# Mutating a minibinder against a Nostocales low-complexity protein

A lone tryptophan stands out among the polar and small side chains that make up most of this binding site. The target is a low-complexity protein from Nostocales, possibly one domain of it, and the binder is a 93-residue helical miniprotein. All structures and binding changes here are computed by a model, and none is measured.

Target: MEVKELLNRYARGERNFNGICLRAVNLRGVNLGGIDFARADLSWSDMTGISLSGANLSQANLRGAKLENAHLSEVILCGADLTQAILINAHLNESDLSGALLVDANLCDADLHQASITAANLQSAKLNGAKMGGVRMWKADLQGADLTGADLSEANMCGVNLSMANLSATDMSETFLTGAIMPDGSLHS

Starting binder: DDRFDYLEEFERAMSAGDALGAADVLRRFIEFRLREIRREARDEETRERLSDRYAGRTRVYKDLLLETGDADARAVLDDLERLMESDDRAFRR

Backbone model:
């Protein structure tokens, strides 16, 4: 489907675009709030500044997608593939990324306040300066992730894997770390 | 927002080692979801679309519960699968 047709149908009130193929398309700055994009292929698409607040992106393919400055508040990304996605300054507050693949994703300065990344795979992700206050991260995999300067205050980090993660200047006040694997490989009790 | 209320309850129960309590939270989430779908769906295509909205979260919760190996939690999951299948048949009538 061409982007122009998508935007026309959305403007007419259509919301069901589950499974659509929109690989490597230009969606910069468009407003698609509340859209149903479950299992859509959006890989390598330019979605810089897109508004997808409240959208359903469950199990979507977002590999390599450009989502800089995207408005993703309350978005559903459960099980989505965000490998190598660029989410710099993305607004992911209260989003659900449970079980998402975020391997090598760039989330520098992203707003993840009150989001869930429970059981998500963030291996080697860049989270420098990310705002993650109150984030739910139970059993998330952060091996080799860069959390320099991140705000993890009040996060649930039970069972997380932080092996080789960089926690320099990270705010971990009031975090819960039972069962976490710490950067040096030791188990937190 | 109901989605985070259930997530928070589920995570608290799991962190406390209460797999059965977490399974009950998932049951309540599924029952809430099924009631919402019954209210809104007028045909099978719409029902499938609305069900897909929750499928990713349901899979994550189920997998986490199965990792515990808790037999009581597994029994709740088996009951939930039967509930979902029964709801499918009732909707088609």
């Amino acid at each position: 489907m061409e982007v122009k047709e998508l935007l026309n149908r959305y403007a007419r009130g259509e919301r069901n675009f589950n499974g659509i193929c929109l690989r490597a398309v230009n969606l910069r700055g468009v407003n698609l709030g509340g859209i149903d994009f479950a299992r859509a292929d959006l890989s390598w698409s330019d979605m810089t500044g897109i508004s997808l607040s409240g959208a359903n992106l469950s199990q979507a393919n977002l590999r390599g997608a450009k989502l800089e400055n995207a408005h993703l508040s309350e978005v559903i990304l459960c099980g989505a593939d965000l490998t190598q996605a660029i989410l710099i300054n993305a607004h992911l507050n209260e989003s659900d990324l449970s079980g998402a693949l975020l391997v090598d994703a760039n989330l520098c300065d992203a707003d993840l306040h009150q989001a869930s990344i429970t059981a998500a795979n963030l291996q080697s992700a860049k989270l420098n300066g990310a705002k993650m206050g109150g984030v739910r991260m139970w059993k998330a995999d952060l091996q080799g992730a860069d959390l320099t300067g991140a705000d993890l205050s009040e996060a649930n980090m039970c069972g997380v894997n932080l092996s080789m993660a960089n926690l320099s200047a990270t705010d971990m006040s009031e975090t819960f770390l039972t069962g976490a694997i710490m950067p040096d490989g030791s188990l937190h009790s | 927002d109901d989605r985070f209320d259930y997530l928070e309850e589920f995570e608290r129960a799991m962190s406390a080692g209460d797999a059965l309590g977490a399974a009950d939270v998932l049951r309540r989430f599924i029952e809430f979801r099924l009631r919402e779908i019954r209210r809104e769906a007028r045909d099978e295509e719409t029902r499938e679309r609305l069900s897909d909205r929750y499928a990713g979260r349901t899979r994550v919760y189920k997998d986490l519960l199965l990792e515990t190996g808790d037999a009581d939690a597994r029994a709740v999951l088996d009951d939930l699968e039967r509930l979902m299948e029964s709801d499918d048949r009732a909707f088609r009538r």

In the starting model, binder helix 1 lies against target E94, R136 and the tryptophan, W138, while helix 3 runs across the target's loops from D36 to K139. Each step mutates the best design so far and is compared with it.

## V60→T

V60→T seems to diminish predicted affinity. The binder's V60, in helix 3, packs against target S98, whereas the variant cannot be placed reliably. Threonine swaps a methyl group for a hydroxyl, so this spot may prefer a nonpolar side chain.

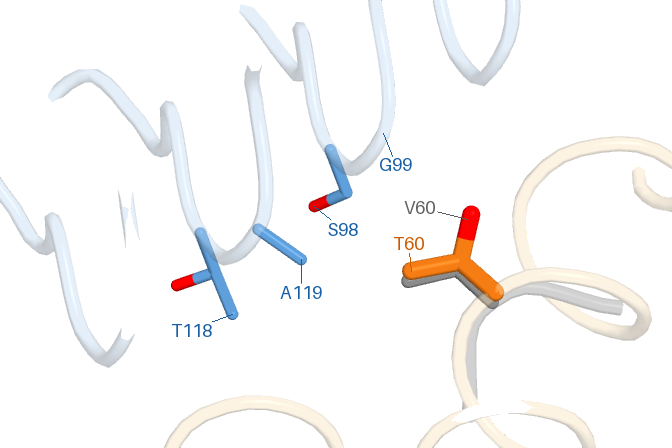
V60→T near target S98, G99, T118 and A119, with the old side chain gray, the new one orange and target residues blue. Dashes in these pictures mark polar contacts in a single prediction; the description keeps to bonds found in a majority of the models.

## R3→F, E40→R and G56→R

Scoring R3→F, E40→R and G56→R together suggests poorer binding. Beforehand, R3 in helix 1 hydrogen-bonds to the backbone of target E94, E40 in helix 2 has no lasting contact, and G56 in helix 3 grazes target Q59 and C78. The variant's placement is uncertain. An arginine at 56 may crowd the interface, but no mutation can be singled out.

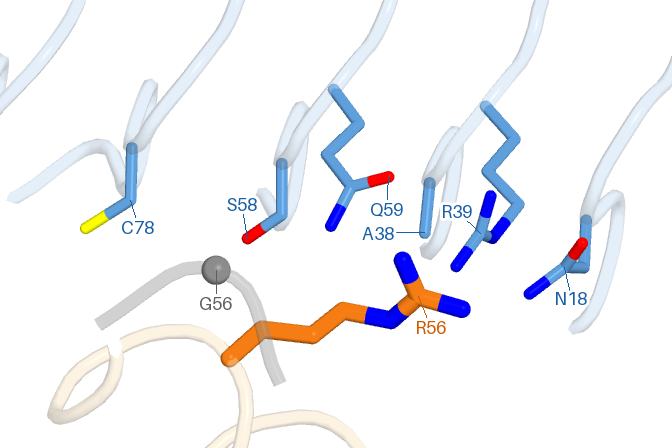
G56→R among target N18, A38, R39, S58, Q59 and C78.

## M14→I and V60→H

The modelled grip of the M14→I, V60→H variant loosens, and no dependable complex emerges. The binder's M14, in helix 1, originally rests on target W138, and V60 on target S98. Branched isoleucine may fit the ring less well than flexible methionine, or histidine may be too polar at 60, as threonine appears to be.

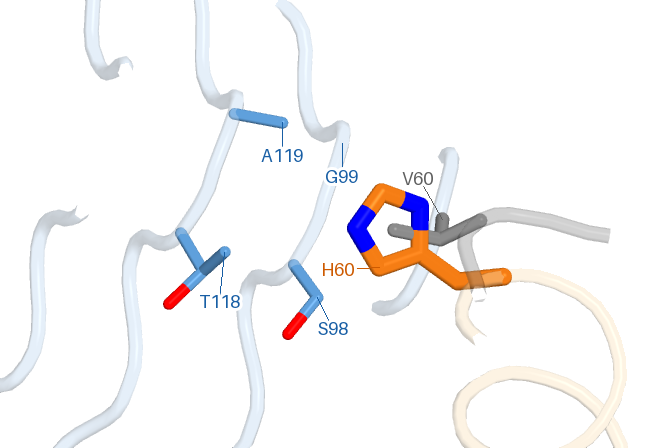
V60→H near target S98, G99, T118 and A119.

## F4→L, R49→A and R53→E

The computed effect of F4→L, R49→A and R53→E is detrimental, leaving the binding mode unresolved. In helix 1, F4 originally leans on target E94 and R136. In helix 3, both arginines form salt bridges with target D36, and R53 also touches target G54, N56 and I76. Replacing them with alanine and a like-charged glutamate plausibly hurts, although F4→L may contribute.

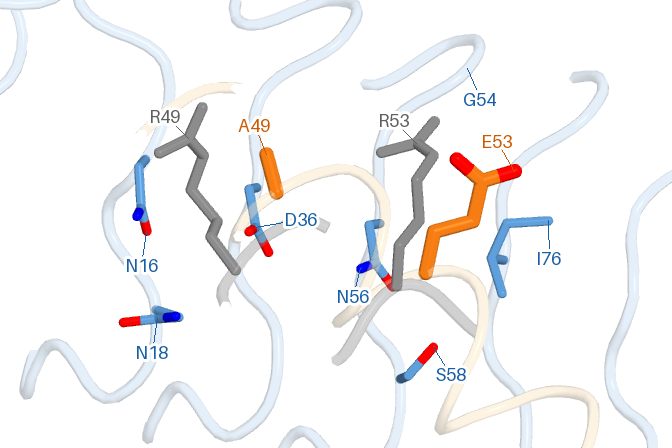
R53→E and R49→A near target D36, G54, N56 and I76.

## R3→K and S15→G

With R3→K and S15→G, both in helix 1, the binder is expected to bind about as tightly. K3 loses the hydrogen bond to target E94, and G15 loses serine's faint contact with target W138 and C158. Neither original contact appears essential, and the starting design stays.

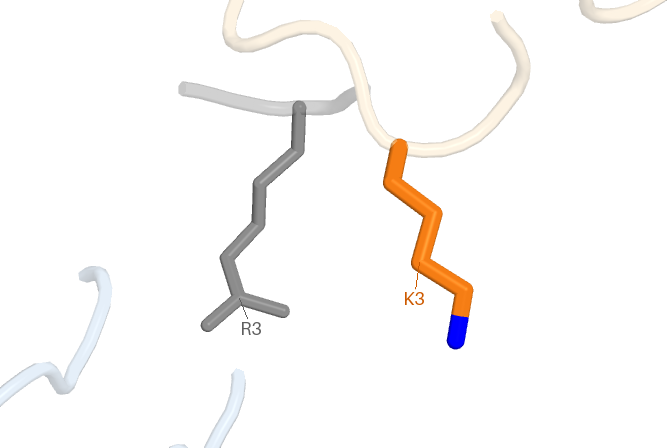
R3→K, with the old binder laid onto the new pose and no target residue close enough to draw.

## R3→Y

R3→Y increases predicted affinity and is carried forward. Instead of bonding to the backbone of target E94, the tyrosine packs against target D96 and hydrogen-bonds to it. A ring tipped with a hydroxyl can do both at once, which probably explains the gain. Binder R53 also gains a bond to the backbone of target G34, and binder R57 settles against target I76.

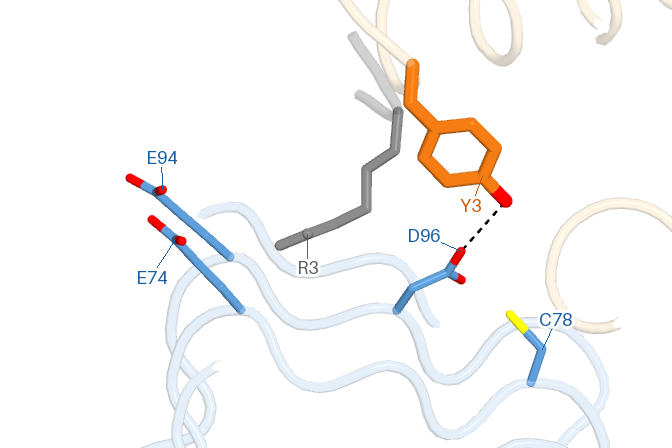
R3→Y near target E74, C78, E94 and D96.

## D52→R

D52→R, in helix 3, seems to enhance predicted affinity and is kept. The aspartate hydrogen-bonds to target N18 and pairs with target R39. The arginine instead lies against N18, forms a salt bridge with target D36 and makes a backbone hydrogen bond to target N56. Binder R49 and R53 give up their bridges to D36, and R53 its bond to G34. One well-placed partner for D36 may therefore serve better than the earlier two.

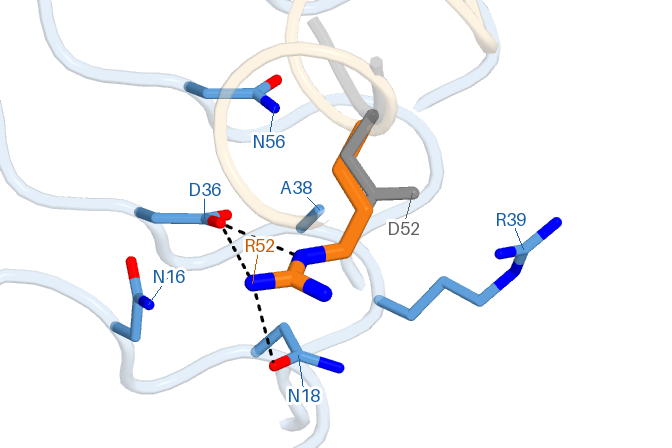
D52→R among target N18, D36, R39 and N56.

## L7→S

Scoring L7→S suggests essentially unchanged binding, so it is not kept. This helix 1 position trades packing against target R136 for a hydrogen bond to it, while binder E11 loses a bond to target N156. The changes may roughly cancel.

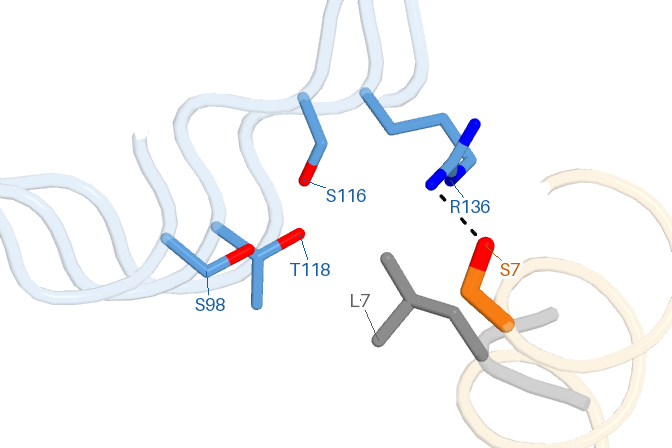
L7→S near target S98, S116, T118 and R136.

## E8→A

The modelled grip of the E8→A variant neither tightens nor loosens appreciably, and E8 stays. Both side chains at this helix 1 position only brush target R136, so the charge seems to contribute little here.

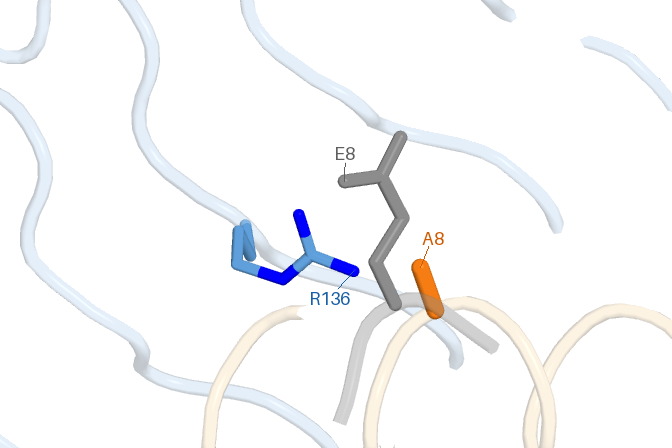
E8→A beside target R136.

## R57→D

The computed effect of R57→D is strongly detrimental. R57, in helix 3, lies across target I76 and C78 and forms a salt bridge with target D96. The variant has no trustworthy pose. Aspartate is probably too short for that packing, and it would bring a negative charge toward D96.

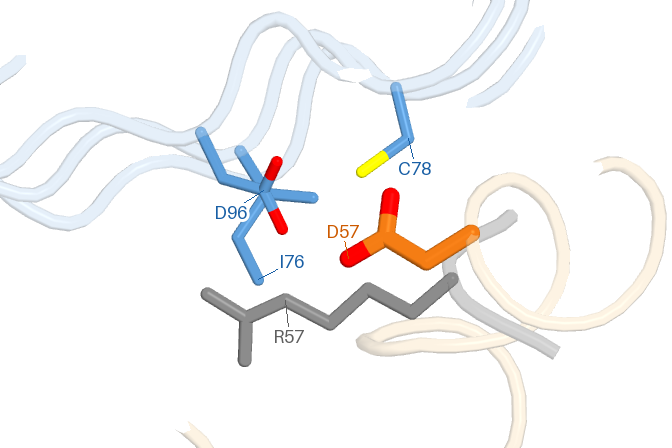
R57→D, laid onto the earlier design's pose, near target I76, C78 and D96.

## Y3→M, E11→Q and R57→M

With Y3→M, E11→Q and R57→M, the binder is expected to bind less tightly. M3 scarcely reaches target D96, and M57 keeps contact with target C78 but loses I76 and the D96 salt bridge. Q11, in helix 1, retains target W138 and N156 but drops the hydrogen bond to target T118. Losing both polar links to D96 is a likely cause, though not an isolated one.

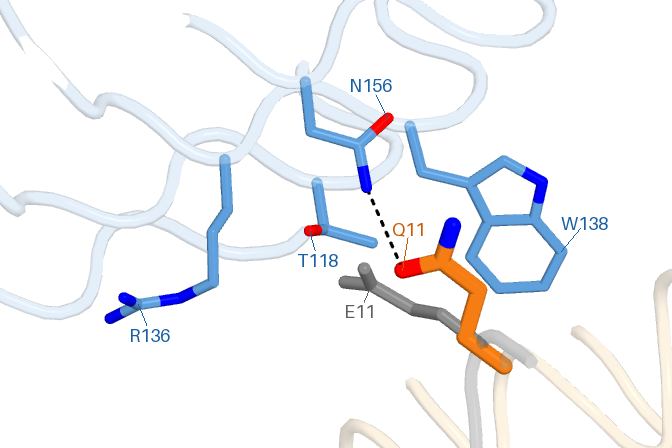
E11→Q among target T118, R136, W138 and N156.

## E67→D

E67→D leaves predicted affinity about level and is not adopted. The shorter side chain, in helix 3, loses the salt bridge to target K139. That pair apparently adds little, as is common for charges exposed to water.

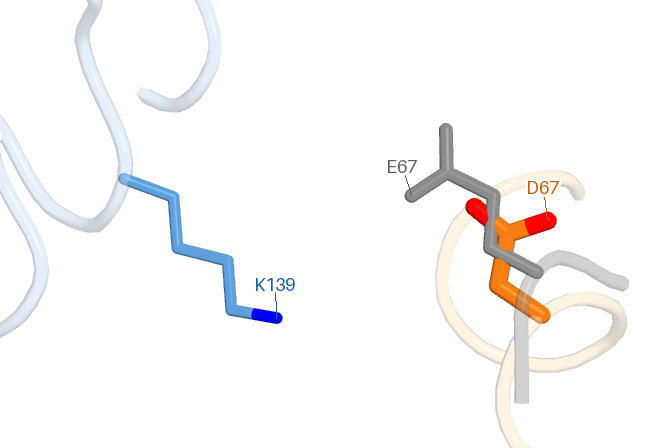
E67→D beside target K139.

## S15→R and R59→H

S15→R and R59→H together seem to enhance predicted affinity, and both are kept. Binder S15 hydrogen-bonds to target W138, whereas the longer arginine packs against W138 and target C158. In helix 3, H59 keeps the contact with target Q59 and adds target C78. Elsewhere, binder F10 reaches W138, E8 pairs with target R136 and the E45 backbone bonds to target N16, while E11 lets go of target T118. Broader packing may explain the gain, but the credit is shared.

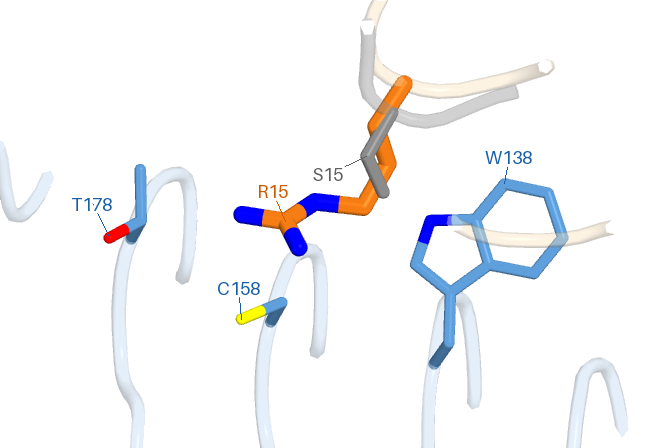
S15→R near target W138, C158 and T178.

## R52→Y and L64→H

Scoring R52→Y with L64→H suggests much poorer binding, and the model cannot settle on a complex. Tyrosine cannot reproduce R52's salt bridge to target D36. Histidine brings polarity to the helix 3 position where leucine packs against target A119 and K139. Either or both could be responsible.

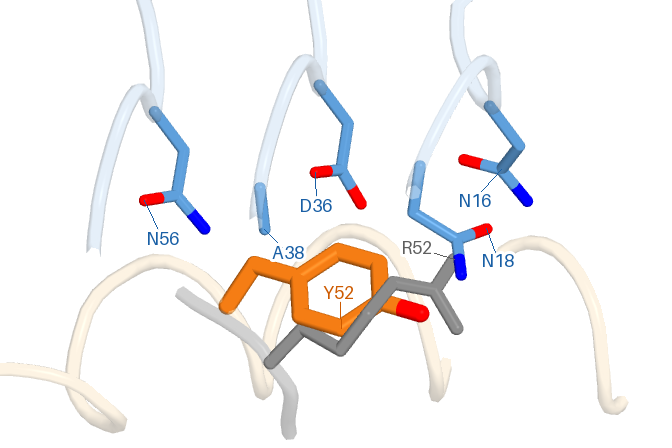
R52→Y, laid onto the earlier design's pose, near target N18, D36 and N56.

## E45→L, T46→E and Y54→I

The modelled grip of the E45→L, T46→E, Y54→I variant tightens, and all three helix 3 mutations are kept. L45 preserves the backbone hydrogen bond to target N16 but loses glutamate's other contacts with it. Positions 46 and 54 make no persistent target contact before or after. Binder R52 gains packing against target D36, while F4 loses target D96 and E8 loses its bridge to target R136. These contacts do not readily explain the gain.

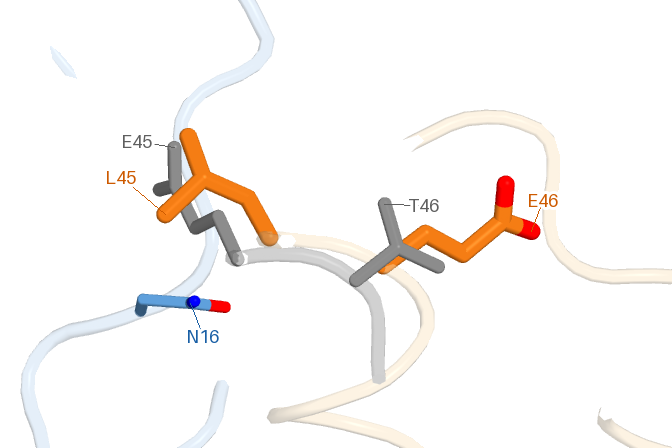
E45→L and T46→E near target N16.

## The resulting design

The best design overall carries R3→Y, S15→R, E45→L, T46→E, D52→R, Y54→I and R59→H. Its interface is modelled with confidence, and its predicted binding is far better than the starting design's.

Final binder: DDYFDYLEEFERAMRAGDALGAADVLRRFIEFRLREIRREARDELERERLSRRIAGRTHVYKDLLLETGDADARAVLDDLERLMESDDRAFRR

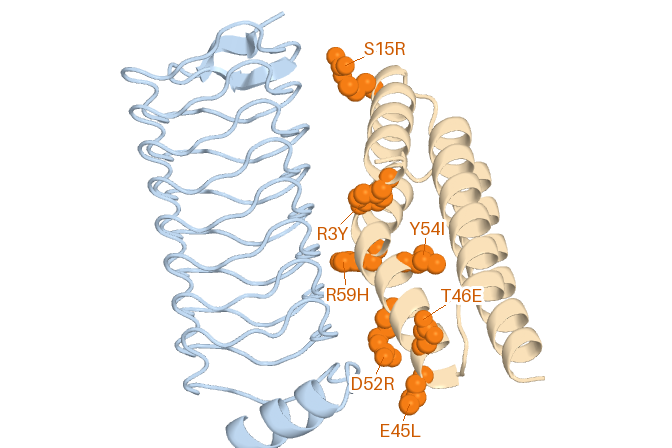
The final complex, with the target pale blue, the binder pale orange and side chains that differ from the start as orange spheres.

## What the target wants from a binder

The predictions favor well-placed partners for two target aspartates. D96 takes a tyrosine at binder position 3 and an arginine at 57, while D36 takes an arginine at 52. Binder R49 and R53 line the neighboring loops, at target N16 and N56.

They also favor broad packing. Binder F10, E11, M14 and R15 surround target W138, and H59 covers target Q59 and C78, although these contributions are not tested singly. Nonpolar V60 and L64 sit against target S98 and K139, respectively.

The clearest things to avoid are aspartate at binder position 57 and threonine at 60. Glutamate at 53, arginine at 56, tyrosine at 52 and histidine at 60 or 64 are suspect, but appear only in combinations. Binder positions 7, 8 and 67 tolerate the smaller side chains tried, with little predicted change in binding.